A lone tryptophan sits in a loop at an otherwise mostly helical site, among aromatic and aliphatic side chains fringed with charges. The site belongs to our target, a winged helix-turn-helix transcriptional regulator from Nocardia, and the binder is a three-helix miniprotein of 75 residues. Every structure and binding change here is a model's prediction rather than a laboratory observation.

The target sequence is: MSEVDDKDPDDLVFKALGSATRRAMLDALKEAPRTTGGLCEFFPGLDRTTVLQHLRVLERAGLVTGRKVGRERHLSLAPMPIKRIYDRWIGEYARAAVELLDDLEAE

The starting binder, our first lead, is: DNISSKEEKLLILFEALKDIEKFIKKDSGSPKVIKERYEIIKWIIRFIFDAQGISPEITERVLDLFDELREFLLQ

The predicted pose of the binder on its target:
């Protein structure tokens, strides 16, 4: 990883995840795919325009995909960018931490 | 030898945490940006662990360990 690209794709993902609101939207989509209107109902304190602006950021980062089915747009979580970041730096820590904690419980 | 295995796991944890710290502090971000990246890392762990079926109890223990080791390294 000494390679420095001007555009690290993980930078877009981190910027998109930098909003608690956008993380909450992803949590909602993790539970089930939803229409745009269905997602708006999860966030009654946000107007529709604000929800759409967040979705645009998430889609540009590759975290949400949308398909038009009839008059509605159906949104799905695309988890691969999150998994990529996890596998790159976090996974080694996380797996070793679980194993260490398991060893401590086996005492 | 079981002690040796735990020492090896601790070494892995510290090296992995140092790599995470380099990313968190990348571009000499403001304290706000650094705090957000830290929260993002914890959110990613929760997200992946939930998808793997790991219990919330175990997940929070991993995150507590992450906080404790990070605090230790920053001293």
């Amino acid at each position: 990883m000494s390679e420095v690209d001007d555009k690290d794709p993980d930078d877009l993902v981190f910027k998109a995840l930098g909003s608690a609101t956008r993380r909450a939207m992803l949590d909602a989509l993790k539970e089930a795919p939803r229409t745009t209107g269905g997602l708006c109902e999860f966030f009654p304190g946000l107007d529709r325009t604000t929800v759409l602006q967040h979705l645009r950021v998430l889609e540009r980062a590759g975290l949400v995909t949308g398909r038009k089915v009839g008059r509605e747009r159906h949104l799905s979580l695309a988890p691969m960018p999150i998994k990529r970041i996890y596998d790159r730096w976090i996974g080694e820590y996380a797996r070793a931490a679980v194993e260490l904690l398991d060893d401590l419980e086996a005492e | 030898d079981n002690i040796s295995s735990k020492e090896e796991k601790l070494l892995i944890l510290f090296e992995a945490l140092k790599d995470i710290e380099k990313f968190i502090k990348k571009d000499s971000g403001s304290p706000k940006v650094i705090k957000e990246r830290y929260e993002i890392i914890k959110w990613i762990i929760r997200f992946i662990f939930d998808a793997q079926g790991i219990s919330p109890e175990i997940t929070e223990r991993v995150l507590d360990l992450f906080d404790e080791l990070r605090e230790f390294l920053l001293q």

The binder's second helix lies across the target's Phe14, Leu17, Ile82 and Ile90, while its first and third helices flank the stretch from target Tyr93 onward. Mutations always refer to the binder, and each step is compared with the current lead.

Applied to the starting binder, p.Leu13Ala/p.Ile40Ala/p.Arg61Tyr is predicted to benefit binding. Ala13 keeps only Tyr93 of leucine's four target partners, and Ala40 lets go of target Gly18. Tyr61 stays against target Leu101 but gives up arginine's salt bridge to Glu105. Meanwhile, binder Ser5 gains a hydrogen bond to target Asp103. Smaller side chains may let the helices settle better, though no single mutation can be credited. All three carry forward.

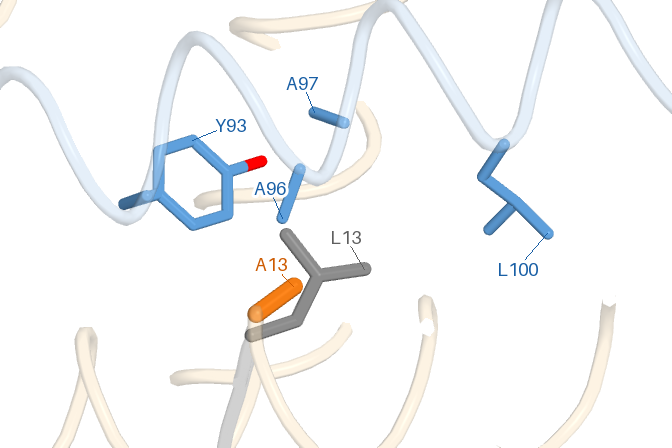
The p.Leu13Ala site, with the old side chain in gray, the new one in orange, and target Tyr93, Ala96, Ala97 and Leu100 in blue. Only one of the repeated predictions is pictured each time, with dashes for its possible hydrogen bonds; the description keeps to bonds found in a majority of the models.

For p.Phe49Trp/p.Phe66Asn, the predicted verdict is strongly destabilizing for binding. Trp49 retains the target's Tyr86, Ala94 and Val98 and adds a hydrogen bond to Tyr86. Asn66 still touches and hydrogen-bonds to target Tyr93. However, the first helix loses contacts with target Leu100, Asp103 and Glu107. The bulkier indole, or the missing ring at 66, may disturb the fit.

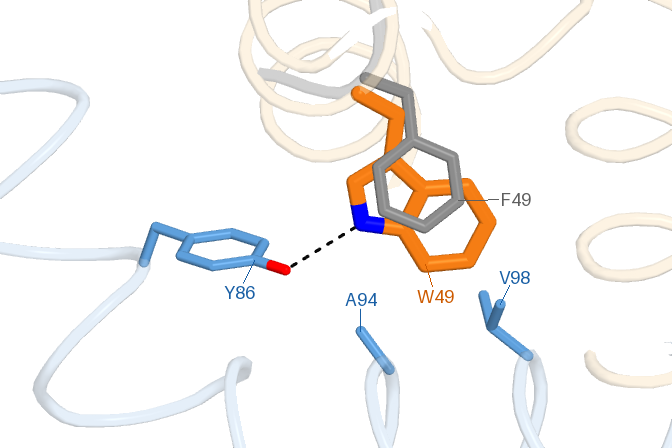
Position 49 under p.Phe49Trp, beside target Tyr86, Ala94 and Val98.

In the p.Ile12Leu/p.Ala13Val/p.Arg37Leu variant, predicted recognition of the target is poorer. Leu12 only grazes target Ala96, which Val13 now reaches, and Leu37 keeps arginine's contact with target Phe14. Binder Lys9 and Leu10 both leave target Leu100, suggesting that branched valine may nudge the first helix outward.

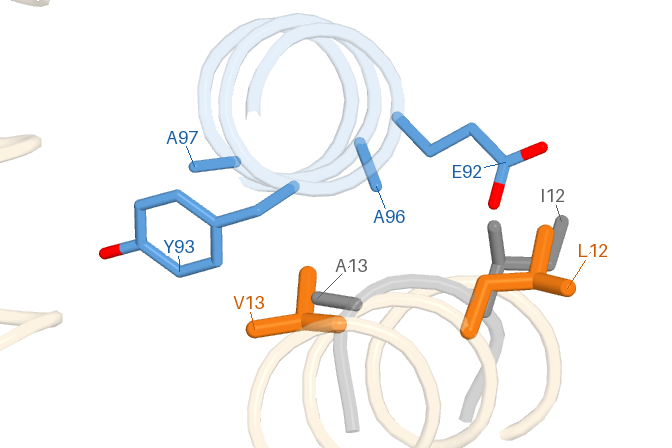
The p.Ile12Leu/p.Ala13Val pair, near target Glu92, Tyr93, Ala96 and Ala97.

Built from the current lead, p.Glu36Leu/p.Leu69Val is expected to be the weaker binder. Leu36 meets target Gly18 as glutamate did, but glycine offers leucine no side chain to nestle against. Val69 loses a marginal touch on target Tyr93. These small local changes do not clearly explain the decline.

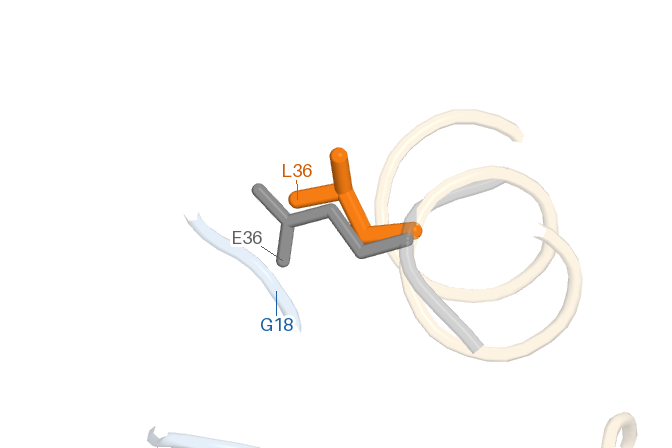
The p.Glu36Leu site opposite target Gly18.

Under p.Lys6Gln/p.Ile45Glu, the modelled interface becomes neither stronger nor weaker. Gln6 forfeits the salt bridge to target Glu107 and rests on Leu100 and Leu104, while Glu45 touches target Ile90 as isoleucine did. That bridge seems dispensable, perhaps because water competes for exposed charges. The lead stays as it is.

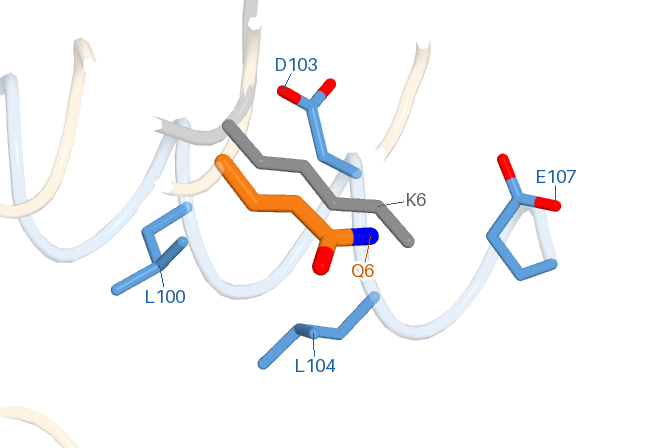
The p.Lys6Gln site, with target Leu100, Asp103, Leu104 and Glu107.

Predicted affinity following p.Lys9Ile/p.Leu10Lys/p.Leu69Ala turns out much lower. Ile9 abandons the salt bridge to target Asp103 and moves onto Ala97, Leu100 and Leu101. Lys10 loses leucine's hold on target Leu100, and Ala69 has no lasting partner. Exchanging the charged and greasy positions plausibly shifts how the first helix sits.

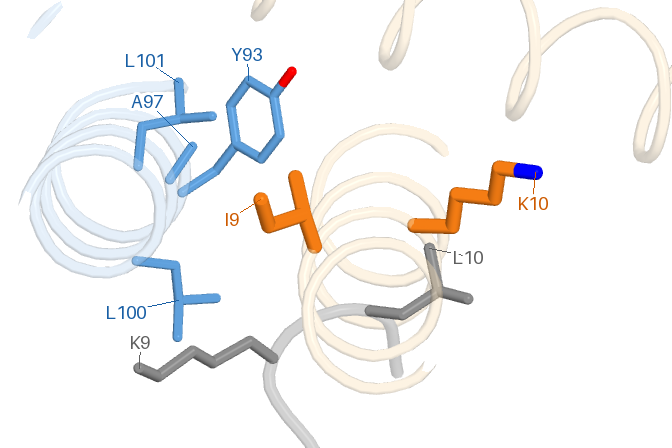
The p.Lys9Ile/p.Leu10Lys pair near target Tyr93, Ala97, Leu100 and Leu101, with the old binder overlaid on the new pose.

Applied to the lead, p.Lys9Arg/p.Ile41Gln is predicted to be detrimental. Arg9 forms salt bridges to both Glu99 and Asp103 of the target, where lysine bridged only Asp103. Gln41 keeps target Phe14 and Ile90 but loses Trp89. A polar amide among these hydrophobic residues may cost more than the extra charge pair returns.

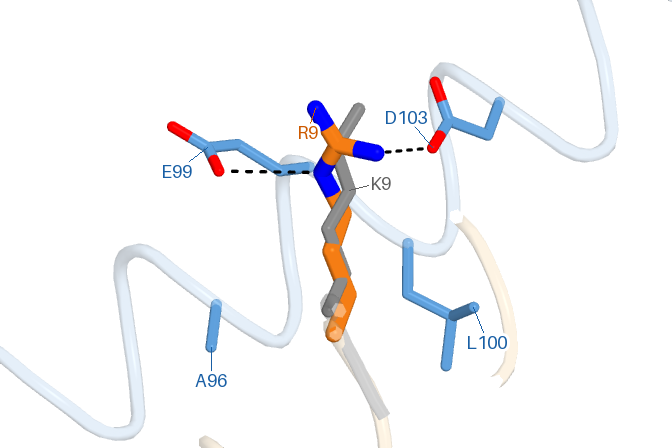
Position 9 under p.Lys9Arg, facing target Ala96, Glu99, Leu100 and Asp103.

The computed verdict on p.Ala13Val/p.Ile20Lys/p.Leu65Tyr is a large loss of binding. Val13 trades target Tyr93 for Ala96 and Ala97, Lys20 scarcely reaches the Trp89 and Tyr93 rings that isoleucine covered, and Tyr65 leaves target Ala97. Losing so much nonpolar contact around Tyr93 is a likely cause.

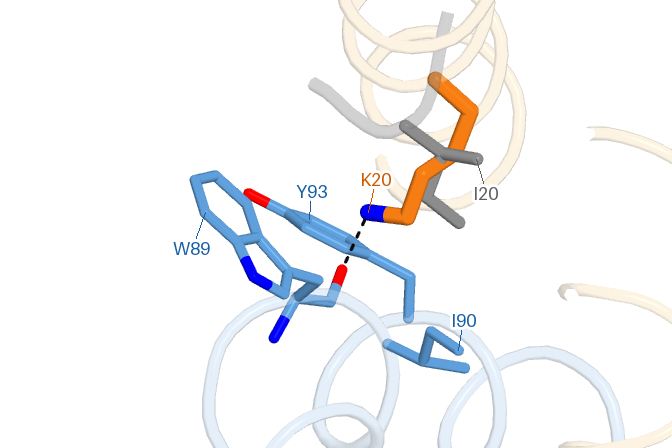
The p.Ile20Lys site, beside target Trp89, Ile90 and Tyr93.

With p.Phe47Met/p.Phe49Glu/p.Ile58Thr, recognition of the target is predicted to remain intact. Met47 keeps target Lys30 but releases Leu77, Pro79 and Ile82. Glu49 only brushes phenylalanine's former partners, and Thr58 adds target Val98 to Leu101. Neither binder ring appears essential in this combination, but the lead is unchanged.

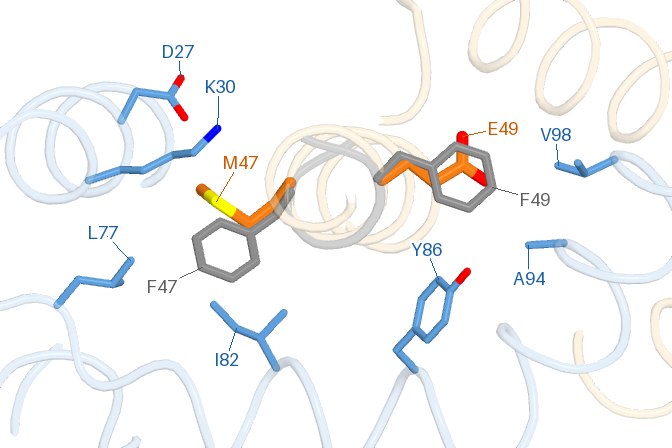
The p.Phe47Met/p.Phe49Glu pair, with target Lys30, Leu77, Ile82, Tyr86, Ala94 and Val98.

Made from the current lead, p.Glu39Asp/p.Tyr61Phe is expected to be the stronger binder. Asp39, like glutamate, hardly meets target Arg23. Phe61 extends the ring's contact from target Leu101 to Leu104. Shedding a hydroxyl should suit two leucines, although the mutations are not tested separately. Both join the lead.

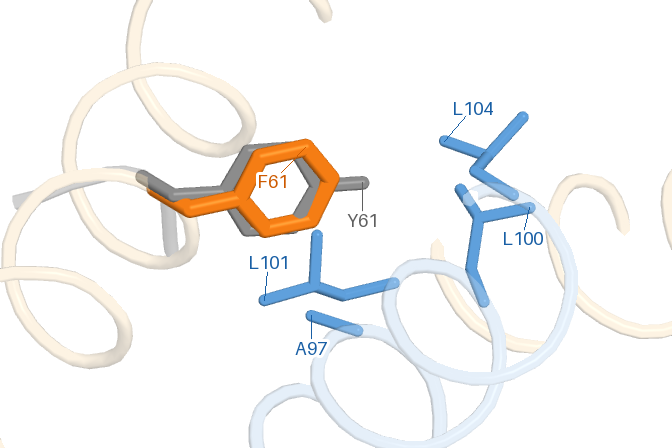
The p.Tyr61Phe site, among target Ala97, Leu100, Leu101 and Leu104.

Under p.Ile48Met/p.Val62Ile, the modelled interface becomes weaker. Met48 retains target Ile82, Lys83 and Tyr86. Ile62 keeps its contacts with target Tyr93 and Ala97 and adds Val98, yet binder Phe49 loses target Tyr86 and binder Phe61 loses target Leu104. Added bulk may be displacing these neighbors.

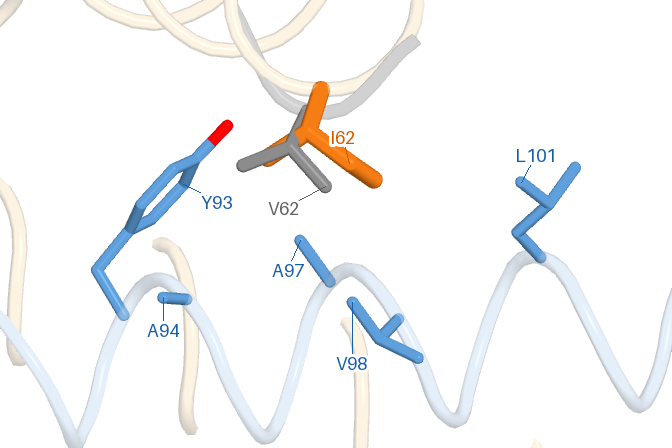
The p.Val62Ile site, with target Tyr93, Ala94, Ala97, Val98 and Leu101.

Predicted affinity following p.Trp43Tyr/p.Ile48Met/p.Val62Ile is much lower than the lead's. Only the change at 43 separates this from the previous step, so the further drop points to the tryptophan. Tyr43 preserves the hydrogen bond to target Asp27 and contacts with Leu17, Arg23 and Leu26, but misses Ile82. The larger indole probably spans this pocket better.

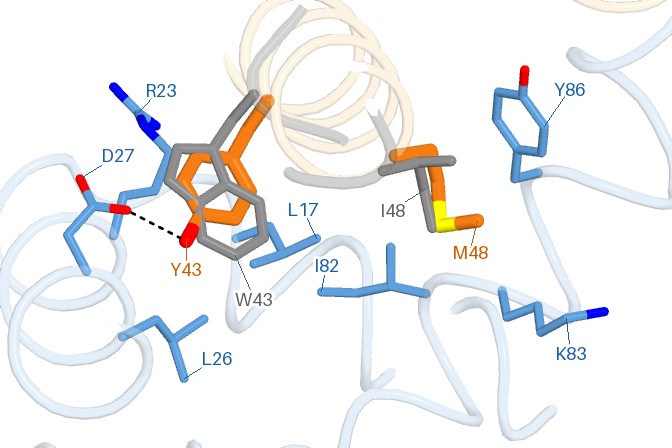
The p.Trp43Tyr/p.Ile48Met pair, with target Leu17, Arg23, Leu26, Asp27, Ile82, Lys83 and Tyr86.

On this lead, p.Ile54Val/p.Glu57Leu is predicted to be neutral for binding. Neither position, one in a loop and one on the third helix, makes lasting contact with the target before or after. Neither mutation is kept.

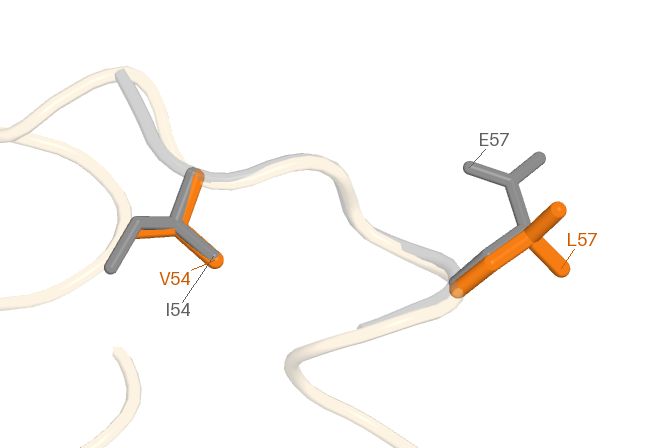
The p.Ile54Val/p.Glu57Leu pair, with no target residue near enough to draw.

For p.Phe23Met/p.Phe61Tyr, the computed verdict is essentially no change, and the lead stands. Met23 covers target Phe14 and Trp89 as the ring did, while Tyr61 keeps target Leu101 but loses Leu104. Restoring tyrosine carries no evident penalty here, which cautions against crediting the earlier gain to Phe61 alone.

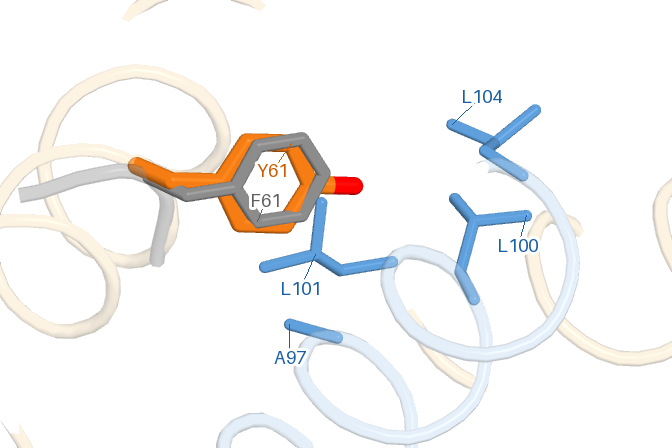
Position 61 under p.Phe61Tyr, near target Ala97, Leu100, Leu101 and Leu104.

In the p.Ala40Ile/p.Phe49Gln variant, predicted recognition holds about level, so the lead remains. Ile40 regains target Gly18 alongside Phe14 and Leu17. Gln49 hydrogen-bonds to target Tyr86 but leaves Ala94 and Val98. Position 40 apparently need not be small, and 49 again accepts a polar side chain.

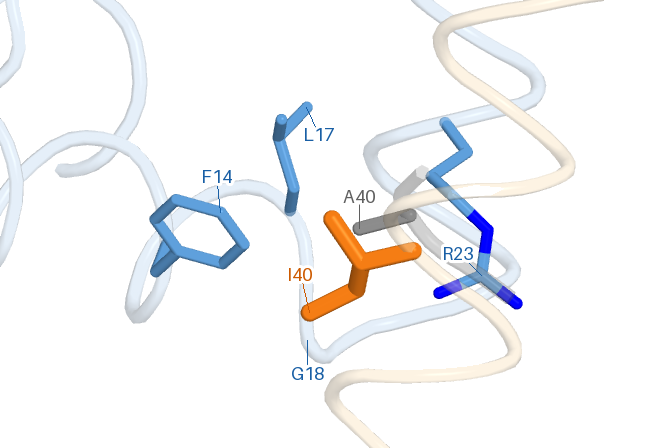
The p.Ala40Ile site, with target Phe14, Leu17, Gly18 and Arg23.

Derived from the lead, p.Ile41Leu/p.Phe49Tyr/p.Leu65Ile is expected to be much the weaker binder. Leu41 loses target Trp89, and Ile65 slips off target Ala97, only skimming Tyr93. Tyr49 hydrogen-bonds to the backbone of target Ala94 but leaves Tyr86. Shape may matter at 41 and 65, since both replacements are equally hydrophobic isomers, but the enlarged ring at 49 is also a suspect.

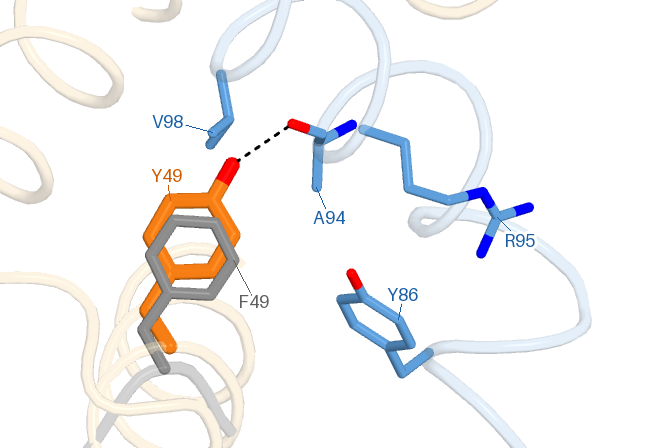
The p.Phe49Tyr site, with target Tyr86, Ala94, Arg95 and Val98.

Under p.Ile44Leu/p.Phe61Leu, the modelled interface weakens. Leu44 retains target Phe14, Leu17, Ile82 and Ile90 but drops Tyr86. Leu61 reaches only target Leu101, which binder Ile58 now leaves. Isoleucine's branching may fit the central hollow better, or position 61 may need a ring.

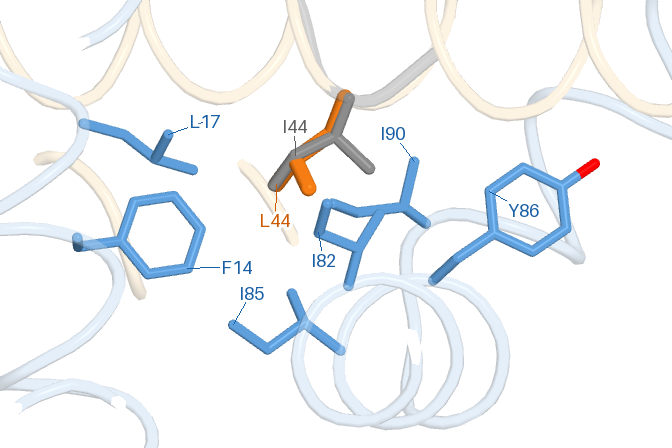
The p.Ile44Leu site, surrounded by target Phe14, Leu17, Ile82, Ile85, Tyr86 and Ile90.

Predicted affinity following p.Leu65Met/p.Phe66Val turns out lower. Met65 adds target Tyr93 and Leu100 to Ala97, and Val66 keeps both its contact and its backbone hydrogen bond with target Tyr93. Binder Phe61 loses target Leu104. Having more partners evidently does not ensure a better fit, and valine may shield Tyr93 less well than a ring.

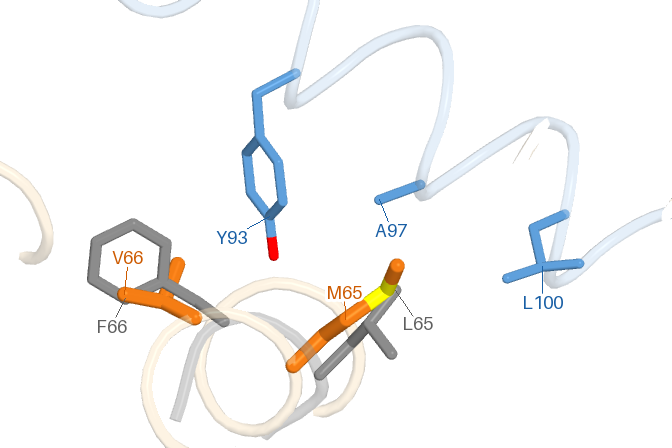
The p.Leu65Met/p.Phe66Val pair, beside target Tyr93, Ala97 and Leu100.

Applied to the lead, p.Ile20Tyr/p.Phe47Val/p.Val62Tyr is predicted to be severely detrimental. Tyr20 loses target Tyr93 and scarcely meets Trp89, while Val47 releases target Leu77 and Pro79. Tyr62 touches only target Val98, giving up Ala97 and the backbone hydrogen bond to Tyr93. Two large rings probably cannot fit where compact side chains flanked that tyrosine.

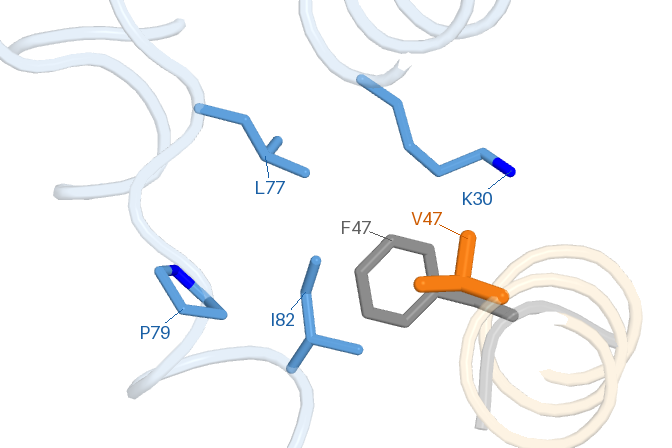
The p.Phe47Val site, with target Lys30, Leu77, Pro79 and Ile82.

The best design overall is therefore p.Leu13Ala/p.Glu39Asp/p.Ile40Ala/p.Arg61Phe, which has a confidently modelled interface and is predicted to bind better than the starting binder.

Its sequence is: DNISSKEEKLLIAFEALKDIEKFIKKDSGSPKVIKERYDAIKWIIRFIFDAQGISPEITEFVLDLFDELREFLLQ

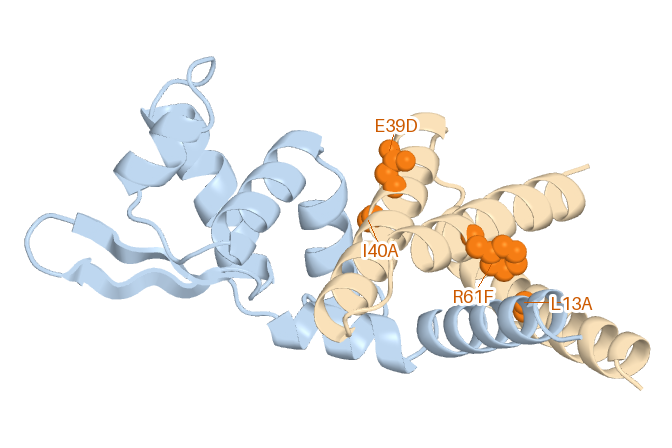
The whole final complex, with the target in pale blue, the binder in pale orange, and side chains that differ from the start as orange spheres.

The predictions favor a closely fitted hydrophobic core for this target. The clearest single preference is binder Trp43, which spans target Leu17 to Ile82 and hydrogen-bonds to Asp27. The remaining evidence comes from combined mutations. It favors binder Ile41 and Ile44 against the target's Phe14 and Ile90, and binder Ala13, Ile20, Val62, Leu65 and Phe66 around the target's Tyr93 and Ala97. An aromatic ring at binder position 61 suits target Leu101, while binder Lys9 and Leu10 suit target Asp103 and Leu100, respectively.

Binder positions 6, 23, 40, 45, 54, 57 and 58 appear more forgiving, as do 47 with methionine and 49 with glutamate or glutamine. The predictions discourage extra bulk at 13 and 62, rings larger than phenylalanine at 49, and polar replacements at 10, 20 and 41. They also advise against giving up a snug nonpolar fit for an extra hydrogen bond or salt bridge.